# A minibinder against a gamma-glutamylcyclotransferase family protein

The binder covers a surface built largely from loops, where aromatic and aliphatic side chains lie among charged groups and exposed backbone. This surface belongs to the target, a gamma-glutamylcyclotransferase family protein from Spirurina.

Target sequence: MPNGTKGKIARMALVFVYGTLKRGEPNASVMTDLVTGMQRFAGTGRTVNAYPLIIASKYNIPFCLNKCGIGNRIRGELYEVDDQKLEILDKFEGHPTFYRRQSEEVEMDDGTVVTAWIYLLPKWTPNLLQNSTDYLESYNSNGPHNRPYVERENCQCLDDL

Starting binder, a helical chain of 63 residues: MKSLDEFIDSMDKESAIQFAAHALYTFAGYPLSKLEKLSKDEIKKRLKKVKDVAEELMEIWQQ

Folding the sequences together gives this model.
Amino acid sequence: MPNGTKGKIARMALVFVYGTLKRGEPNASVMTDLVTGMQRFAGTGRTVNAYPLIIASKYNIPFCLNKCGIGNRIRGELYEVDDQKLEILDKFEGHPTFYRRQSEEVEMDDGTVVTAWIYLLPKWTPNLLQNSTDYLESYNSNGPHNRPYVERENCQCLDDL
Amino acid sequence: MKSLDEFIDSMDKESAIQFAAHALYTFAGYPLSKLEKLSKDEIKKRLKKVKDVAEELMEIWQQ
Repeated sequence: MPNGTKGKIARMALVFVYGTLKRGEPNASVMTDLVTGMQRFAGTGRTVNAYPLIIASKYNIPFCLNKCGIGNRIRGELYEVDDQKLEILDKFEGHPTFYRRQSEEVEMDDGTVVTAWIYLLPKWTPNLLQNSTDYLESYNSNGPHNRPYVERENCQCLDDL
Repeated sequence: MKSLDEFIDSMDKESAIQFAAHALYTFAGYPLSKLEKLSKDEIKKRLKKVKDVAEELMEIWQQ
């Protein structure tokens, strides 16, 4: 029996991402940044339950609305993340005040079903839907909807008040 | 519809930081370590610098 490491077993959780955190999407670096914790891409799949996935607002933000049974099974990506990365994702999503994560079943492409965290919008006004896309199955910023994600990259110093 | 000031005033500080994270951290790049130390008054002042995005996020969330 090797005695070289007394392992701390890092707690890893599964997170399902469907929007701008996906590989090749505008905020993917939040997921992949090694300074903010550990992550490993674990595959692709679809939610078992249907949810409304839309692009809405003048900033073309993808929202997955917490209304189970409406819309489509959502295609997305699974990541294993440590506690540090999960904390960063929670802060990025404004959890639990803005988005709220919950456990959902995800059917992976090979047919296996896993449980993962998913960030859903828990409340919204009807105006959100007035200028949204139809319900999507999958999100890409440069997808056929012609509503690319709008970023603010060159922010002025916010401390100078 | 509530003003941005009224909206922030209606929530506790932890909730205000979590709401503000989208406008300040995600859209404007304000460091999380600084954001978490702000008072609600300081949050409101910074949200006014990104008022368009802050008001749109508030309108999405507002009941």

All structures and outcomes here are computed predictions, not laboratory measurements. Each variant mutates the binder and is compared with the running best, from which it is made.

## The helical binding face

Ser15 to Glu in helix 2 and Leu57 to Met in helix 5 are together computed to be favorable. Position 15 only grazes target Thr97 before and after, and Met57 rests against target Phe98 as the leucine does, so the contacts leave the gain unexplained. Both mutations enter the running best.

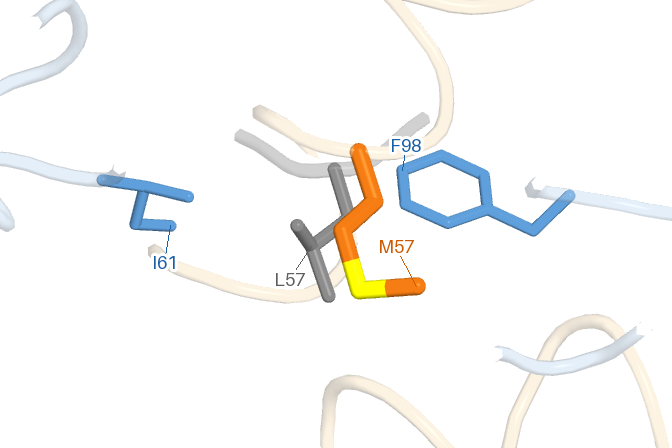
Leu57 to Met, with the old side chain gray, the new one orange, and target Ile61 and Phe98 blue. Each close-up shows one of several predicted models, with close polar atoms joined by dashes; the description keeps to bonds found in a majority of the models.

Gln18 to Glu, in helix 2, is computed to be unfavorable. The glutamine lies along target Gly94, His95 and Thr97 and hydrogen-bonds to that threonine. Glutamate keeps the bond but packs only against the histidine. This loop probably prefers a neutral amide, which can donate hydrogen bonds as well as accept them. Gln18 stays.

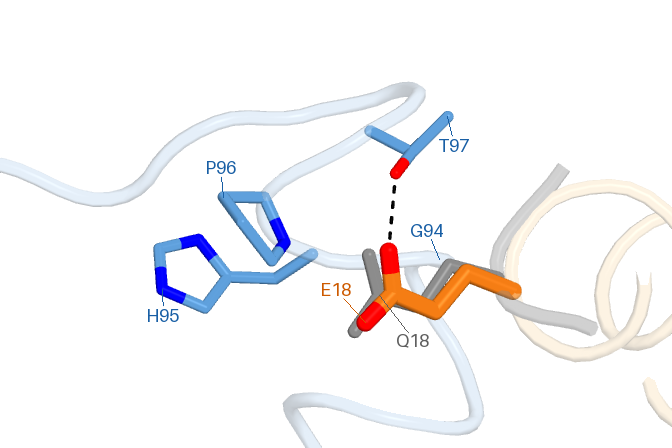
Gln18 to Glu beside target Gly94, His95, Pro96 and Thr97.

## Around target Lys91 and the adjoining loop

For Glu36 to Asp, in helix 3, the computed effect is strongly favorable. The shorter acid keeps the salt bridge to target Lys91 while giving up packing against it. Helix 2 also changes partners: binder His22 moves from target Phe98 to Phe92, binder Thr26 leaves target Phe92 for Tyr149, and binder Tyr25 gains target Val30. The shorter link may let the binder settle more comfortably. Asp36 is carried forward.

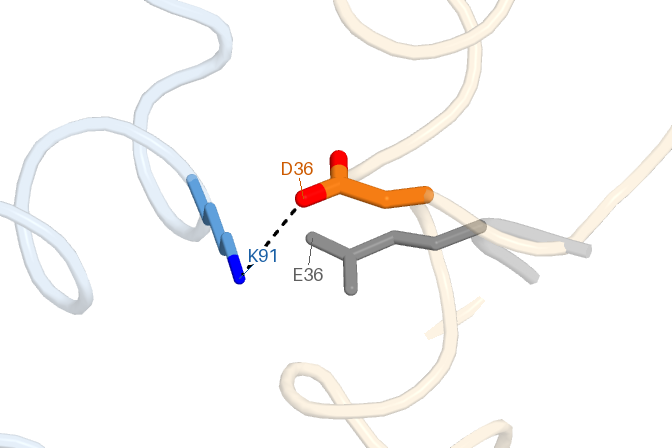
Glu36 to Asp beside target Lys91.

Combining His22 to Ile in helix 2 with Trp61 to Leu in helix 5 is computed to be strongly unfavorable. In the running best, His22 touches target Phe92, while Trp61 lies against target Thr97, Phe98 and Lys123 and hydrogen-bonds to the threonine's backbone. The variant cannot be placed reliably on the target, so there are no new contacts to interpret. Neither mutation is kept.

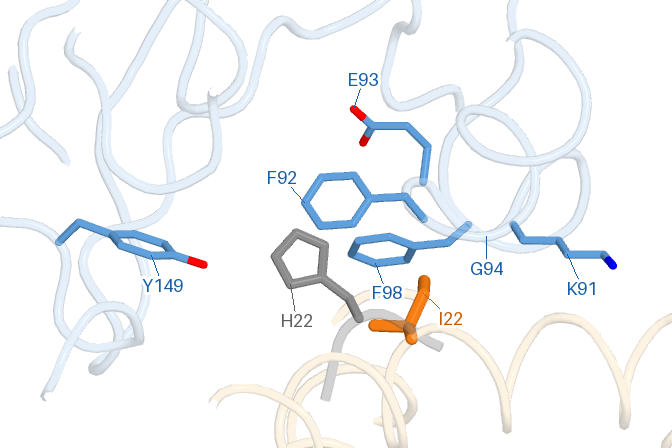
His22 to Ile near target Phe92, Phe98 and Tyr149.

Gln18 to Glu with Thr26 to Val, both in helix 2, is computed to be highly unfavorable and is dropped. Gln18 by now hydrogen-bonds to the backbone of target His95 and Thr97, and Thr26 meets target Tyr149. The variant has no dependable bound arrangement. Glu18 is a setback by itself and probably contributes, but the valine's share is unknown.

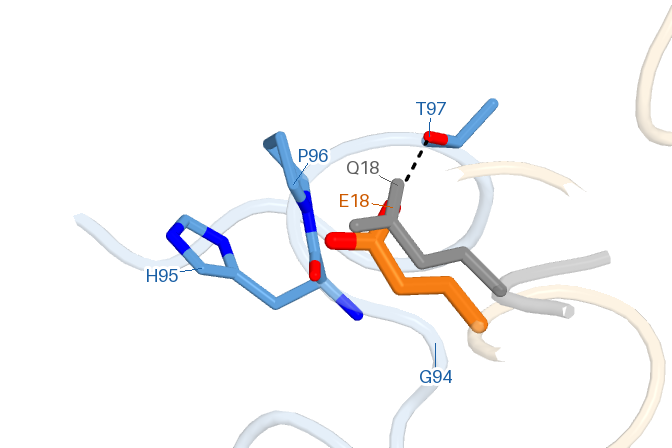
Gln18 to Glu against the target loop from Gly94 to Thr97.

## Target Tyr59, Val150 and the wider helix 2 contact

Phe27 to Tyr in helix 2, paired with Asp52 to Asn in helix 5, is computed to be favorable. The phenylalanine contacts target Tyr59. Tyrosine keeps that contact, reaches target Val150 and Cys155, and hydrogen-bonds to the valine's backbone, although binder His22 and Thr26 lose their packing. Position 52 merely brushes target Tyr59 in either form, so Tyr27 is the likelier, though unproven, source of the gain. Both join the running best.

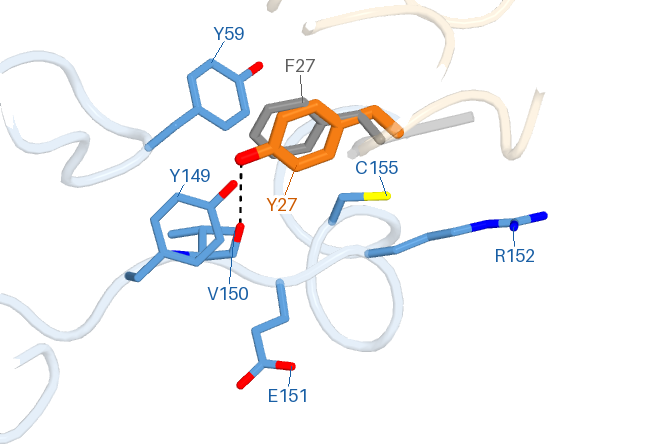
Phe27 to Tyr among target Tyr59, Val150 and Cys155.

The computed result of Tyr27 to Val with Gln62 to Ser, near the binder's C terminus, is strongly unfavorable. Valine still touches target Tyr59 and makes a backbone hydrogen bond with target Glu153, but loses target Val150 and Cys155, plausibly because it is too short. Ser62 gives up a faint contact with target Thr125, and binder Ile60 comes off target Phe63. The running best stands.

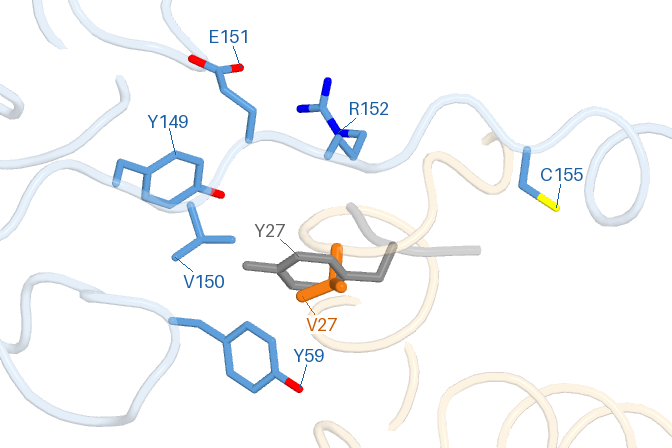
Tyr27 to Val with target Tyr59, Val150 and Cys155.

Tyr27 to Phe with Trp61 to Leu is computed to be about neutral and is not adopted. Phenylalanine loses the hydrogen bond but sits against target Tyr59, Val150 and Glu151, while Leu61 retains only target Phe98. The ring at position 27 may matter more than its hydroxyl, though the mutations could also offset each other.

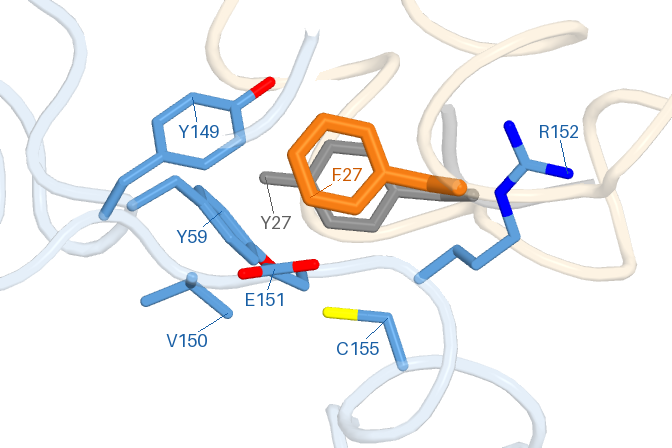
Tyr27 to Phe near target Tyr59, Val150 and Glu151.

Changing Tyr27 to Leu and Asp36 to Phe is computed to be very unfavorable, and both are discarded. The pair removes the ring that reaches target Val150 and the negative charge near target Lys91, which Asp36 only skims at this stage. Either loss could matter, but the binder's placement is too uncertain to tell.

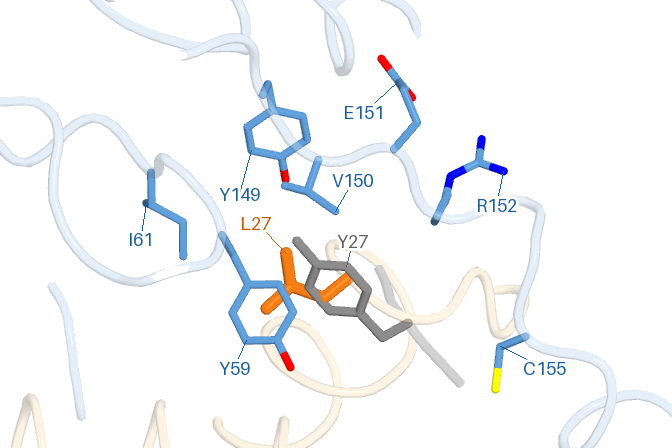
Tyr27 to Leu beside target Tyr59, Ile61 and Val150.

Together, Gln18 to Asp and His22 to Phe are computed to be strongly unfavorable. Asp18 still hydrogen-bonds to target Thr97 but loses the glutamine's bonds to the loop backbone. Where His22 touches the target only lightly, Phe22 presses against target Glu93, Phe98 and Tyr99. The binder shifts, and its Tyr25, Leu32 and Met57 lose target Val30, Phe92 and Ile61, respectively. New packing in one place seems to cost packing elsewhere, and the variant is set aside.

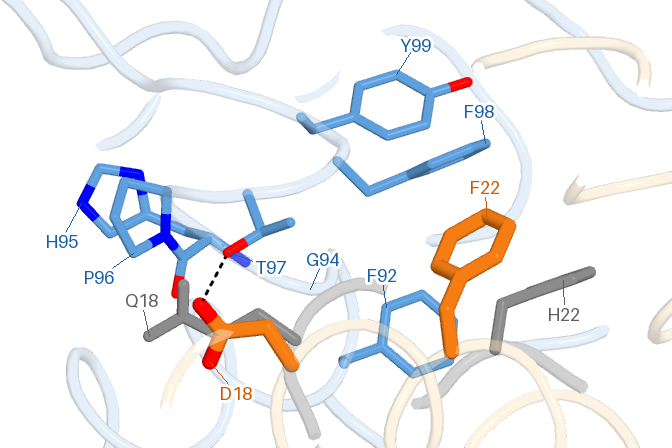
Gln18 to Asp and His22 to Phe with target His95, Thr97, Phe98 and Tyr99.

An unfavorable outcome is computed for Tyr27 to His with Val53 to Glu in helix 5. Both new side chains touch target Tyr59, but His27 loses target Val150 and Cys155, and position 53 loses its backbone hydrogen bond to that tyrosine. Binder Met57 also leaves target Ile61. A smaller polar ring and an added charge may each suit this patch poorly. Neither is retained.

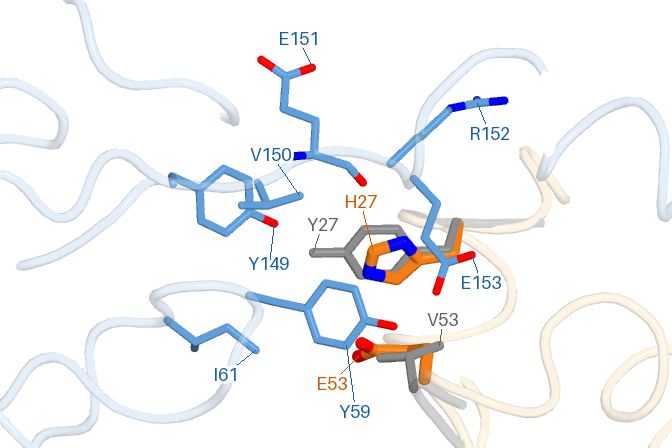
Tyr27 to His and Val53 to Glu around target Tyr59, Ile61 and Val150.

## Along helix 5

Glu56 to Thr with Trp61 to Leu is computed to be favorable. Glu56 spans target Ser57, Lys58 and Tyr59 and hydrogen-bonds to the lysine's backbone, whereas threonine touches just the tyrosine. Leu61 keeps target Phe98 and releases target Thr97 and Lys123. These reduced contacts do not explain the gain, and neither mutation can claim it alone. Both pass into the running best.

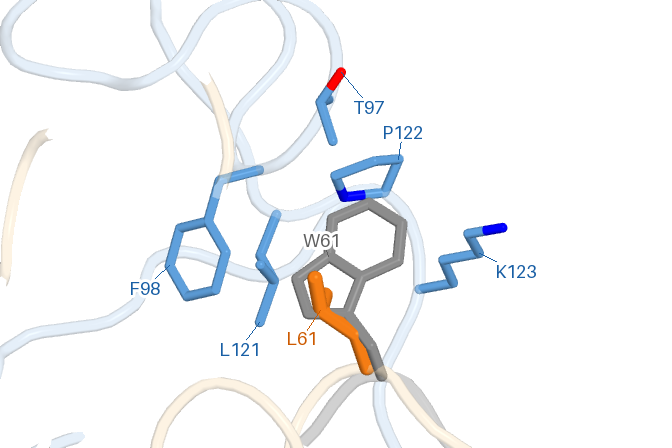
Trp61 to Leu beside target Thr97, Phe98 and Lys123.

Lys51 to His makes essentially no computed difference. The lysine has no lasting contact with the target, while histidine forms a backbone-to-backbone hydrogen bond with target Leu161. Binder Tyr27, Val50 and Asn52 also gain contacts with the target's C-terminal tail, which apparently adds little. Lys51 stays.

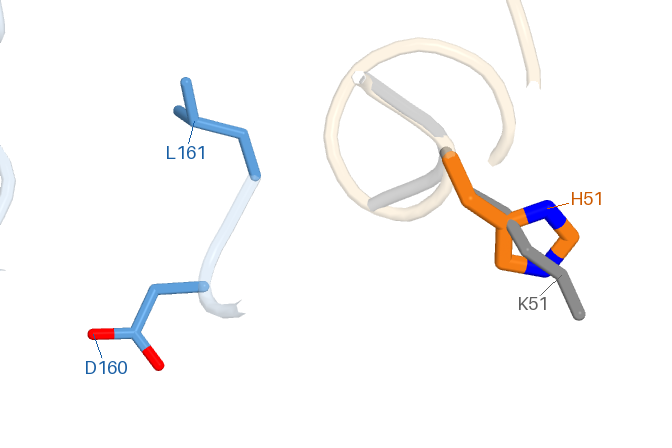
Lys51 to His near target Asp160 and Leu161.

Lys51 to Asn is computed to be roughly neutral. Neither side chain engages the target steadily, which may explain the tolerance. Binder Leu32 picks up target Lys91, but the running best is unchanged.

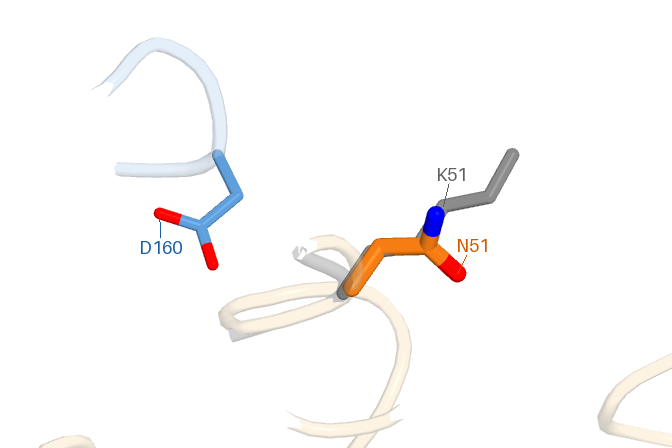
Lys51 to Asn near target Asp160.

With Leu61 to Val, the computed outcome is about level, and leucine remains. Both side chains lean on target Phe98, suggesting that a modest hydrophobic group is enough here.

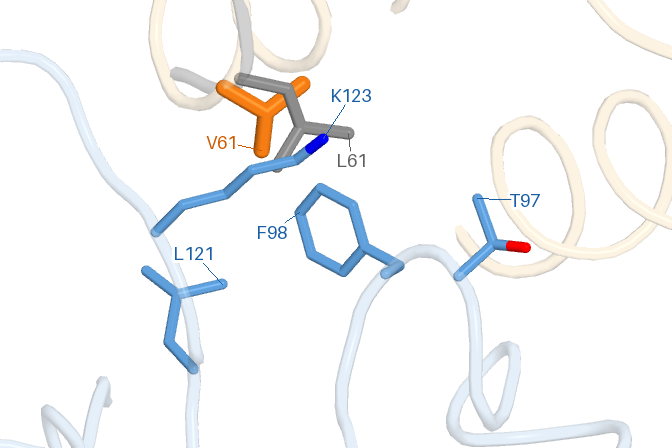
Leu61 to Val with target Thr97, Phe98, Leu121 and Lys123.

Val53 to Asp with Ile60 to Met is computed to be strongly unfavorable. Asp53 gains a salt bridge to target Arg152, and Met60 adds target Phe98 to the isoleucine's partners, target Phe63 and Leu128. However, the backbone hydrogen bonds from these positions to target Tyr59 and Thr125 disappear. The binder shifts, and its Gln18 loses its bonds to the target backbone. These losses probably outweigh the additions, and neither mutation is kept.

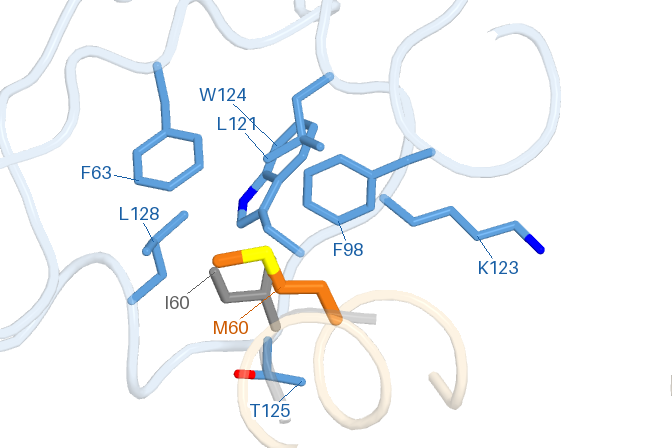
Ile60 to Met among target Phe63, Phe98, Thr125 and Leu128.

## The whole interface

The overall best design carries Ser15 to Glu, Phe27 to Tyr, Glu36 to Asp, Asp52 to Asn, Glu56 to Thr, Leu57 to Met and Trp61 to Leu. It is computed to be far more favorable than the start, with a confidently predicted interface.

Final binder: MKSLDEFIDSMDKEEAIQFAAHALYTYAGYPLSKLDKLSKDEIKKRLKKVKNVAETMMEILQQ

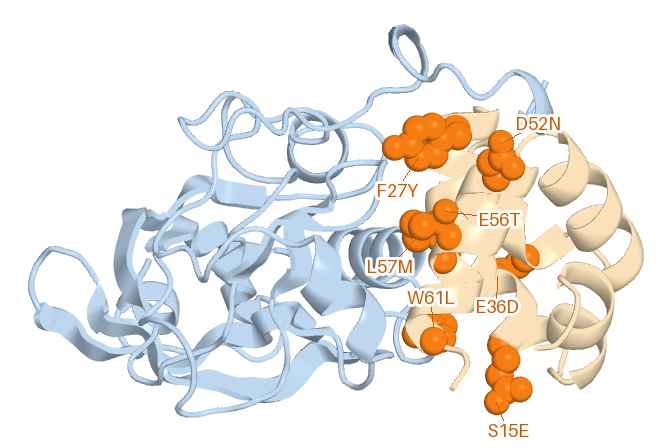
The final complex, with the target pale blue, the binder pale orange, and side chains that differ from the start as orange spheres.

On helices 2 and 3, the predictions favor glutamine at position 18 to bond with the loop at target His95 and Thr97, tyrosine or perhaps phenylalanine at 27 to span target Tyr59 and Val150, and the short acid aspartate at 36, facing target Lys91. Binder Tyr25 and Leu32 cover target Phe92 and are never varied. Binder His22 hydrogen-bonds to target Tyr149 in the final model.

On helix 5, they favor hydrophobic side chains: Val53, beside the small Thr56, against target Tyr59; Met57 against target Ile61 and Phe98; Ile60 against target Phe63 and Leu128; and leucine or valine at 61 against target Phe98. Position 51 tolerates both replacements tried.

The predictions argue against an acid at 18. Less certainly, since the evidence comes from paired mutations, they also discourage acids at 53, aliphatic residues or histidine at 27, and hydrophobic replacements at 22 or 36. They tend to favor preserving the binder's placement and its hydrogen bonds involving backbone over simply adding contacts.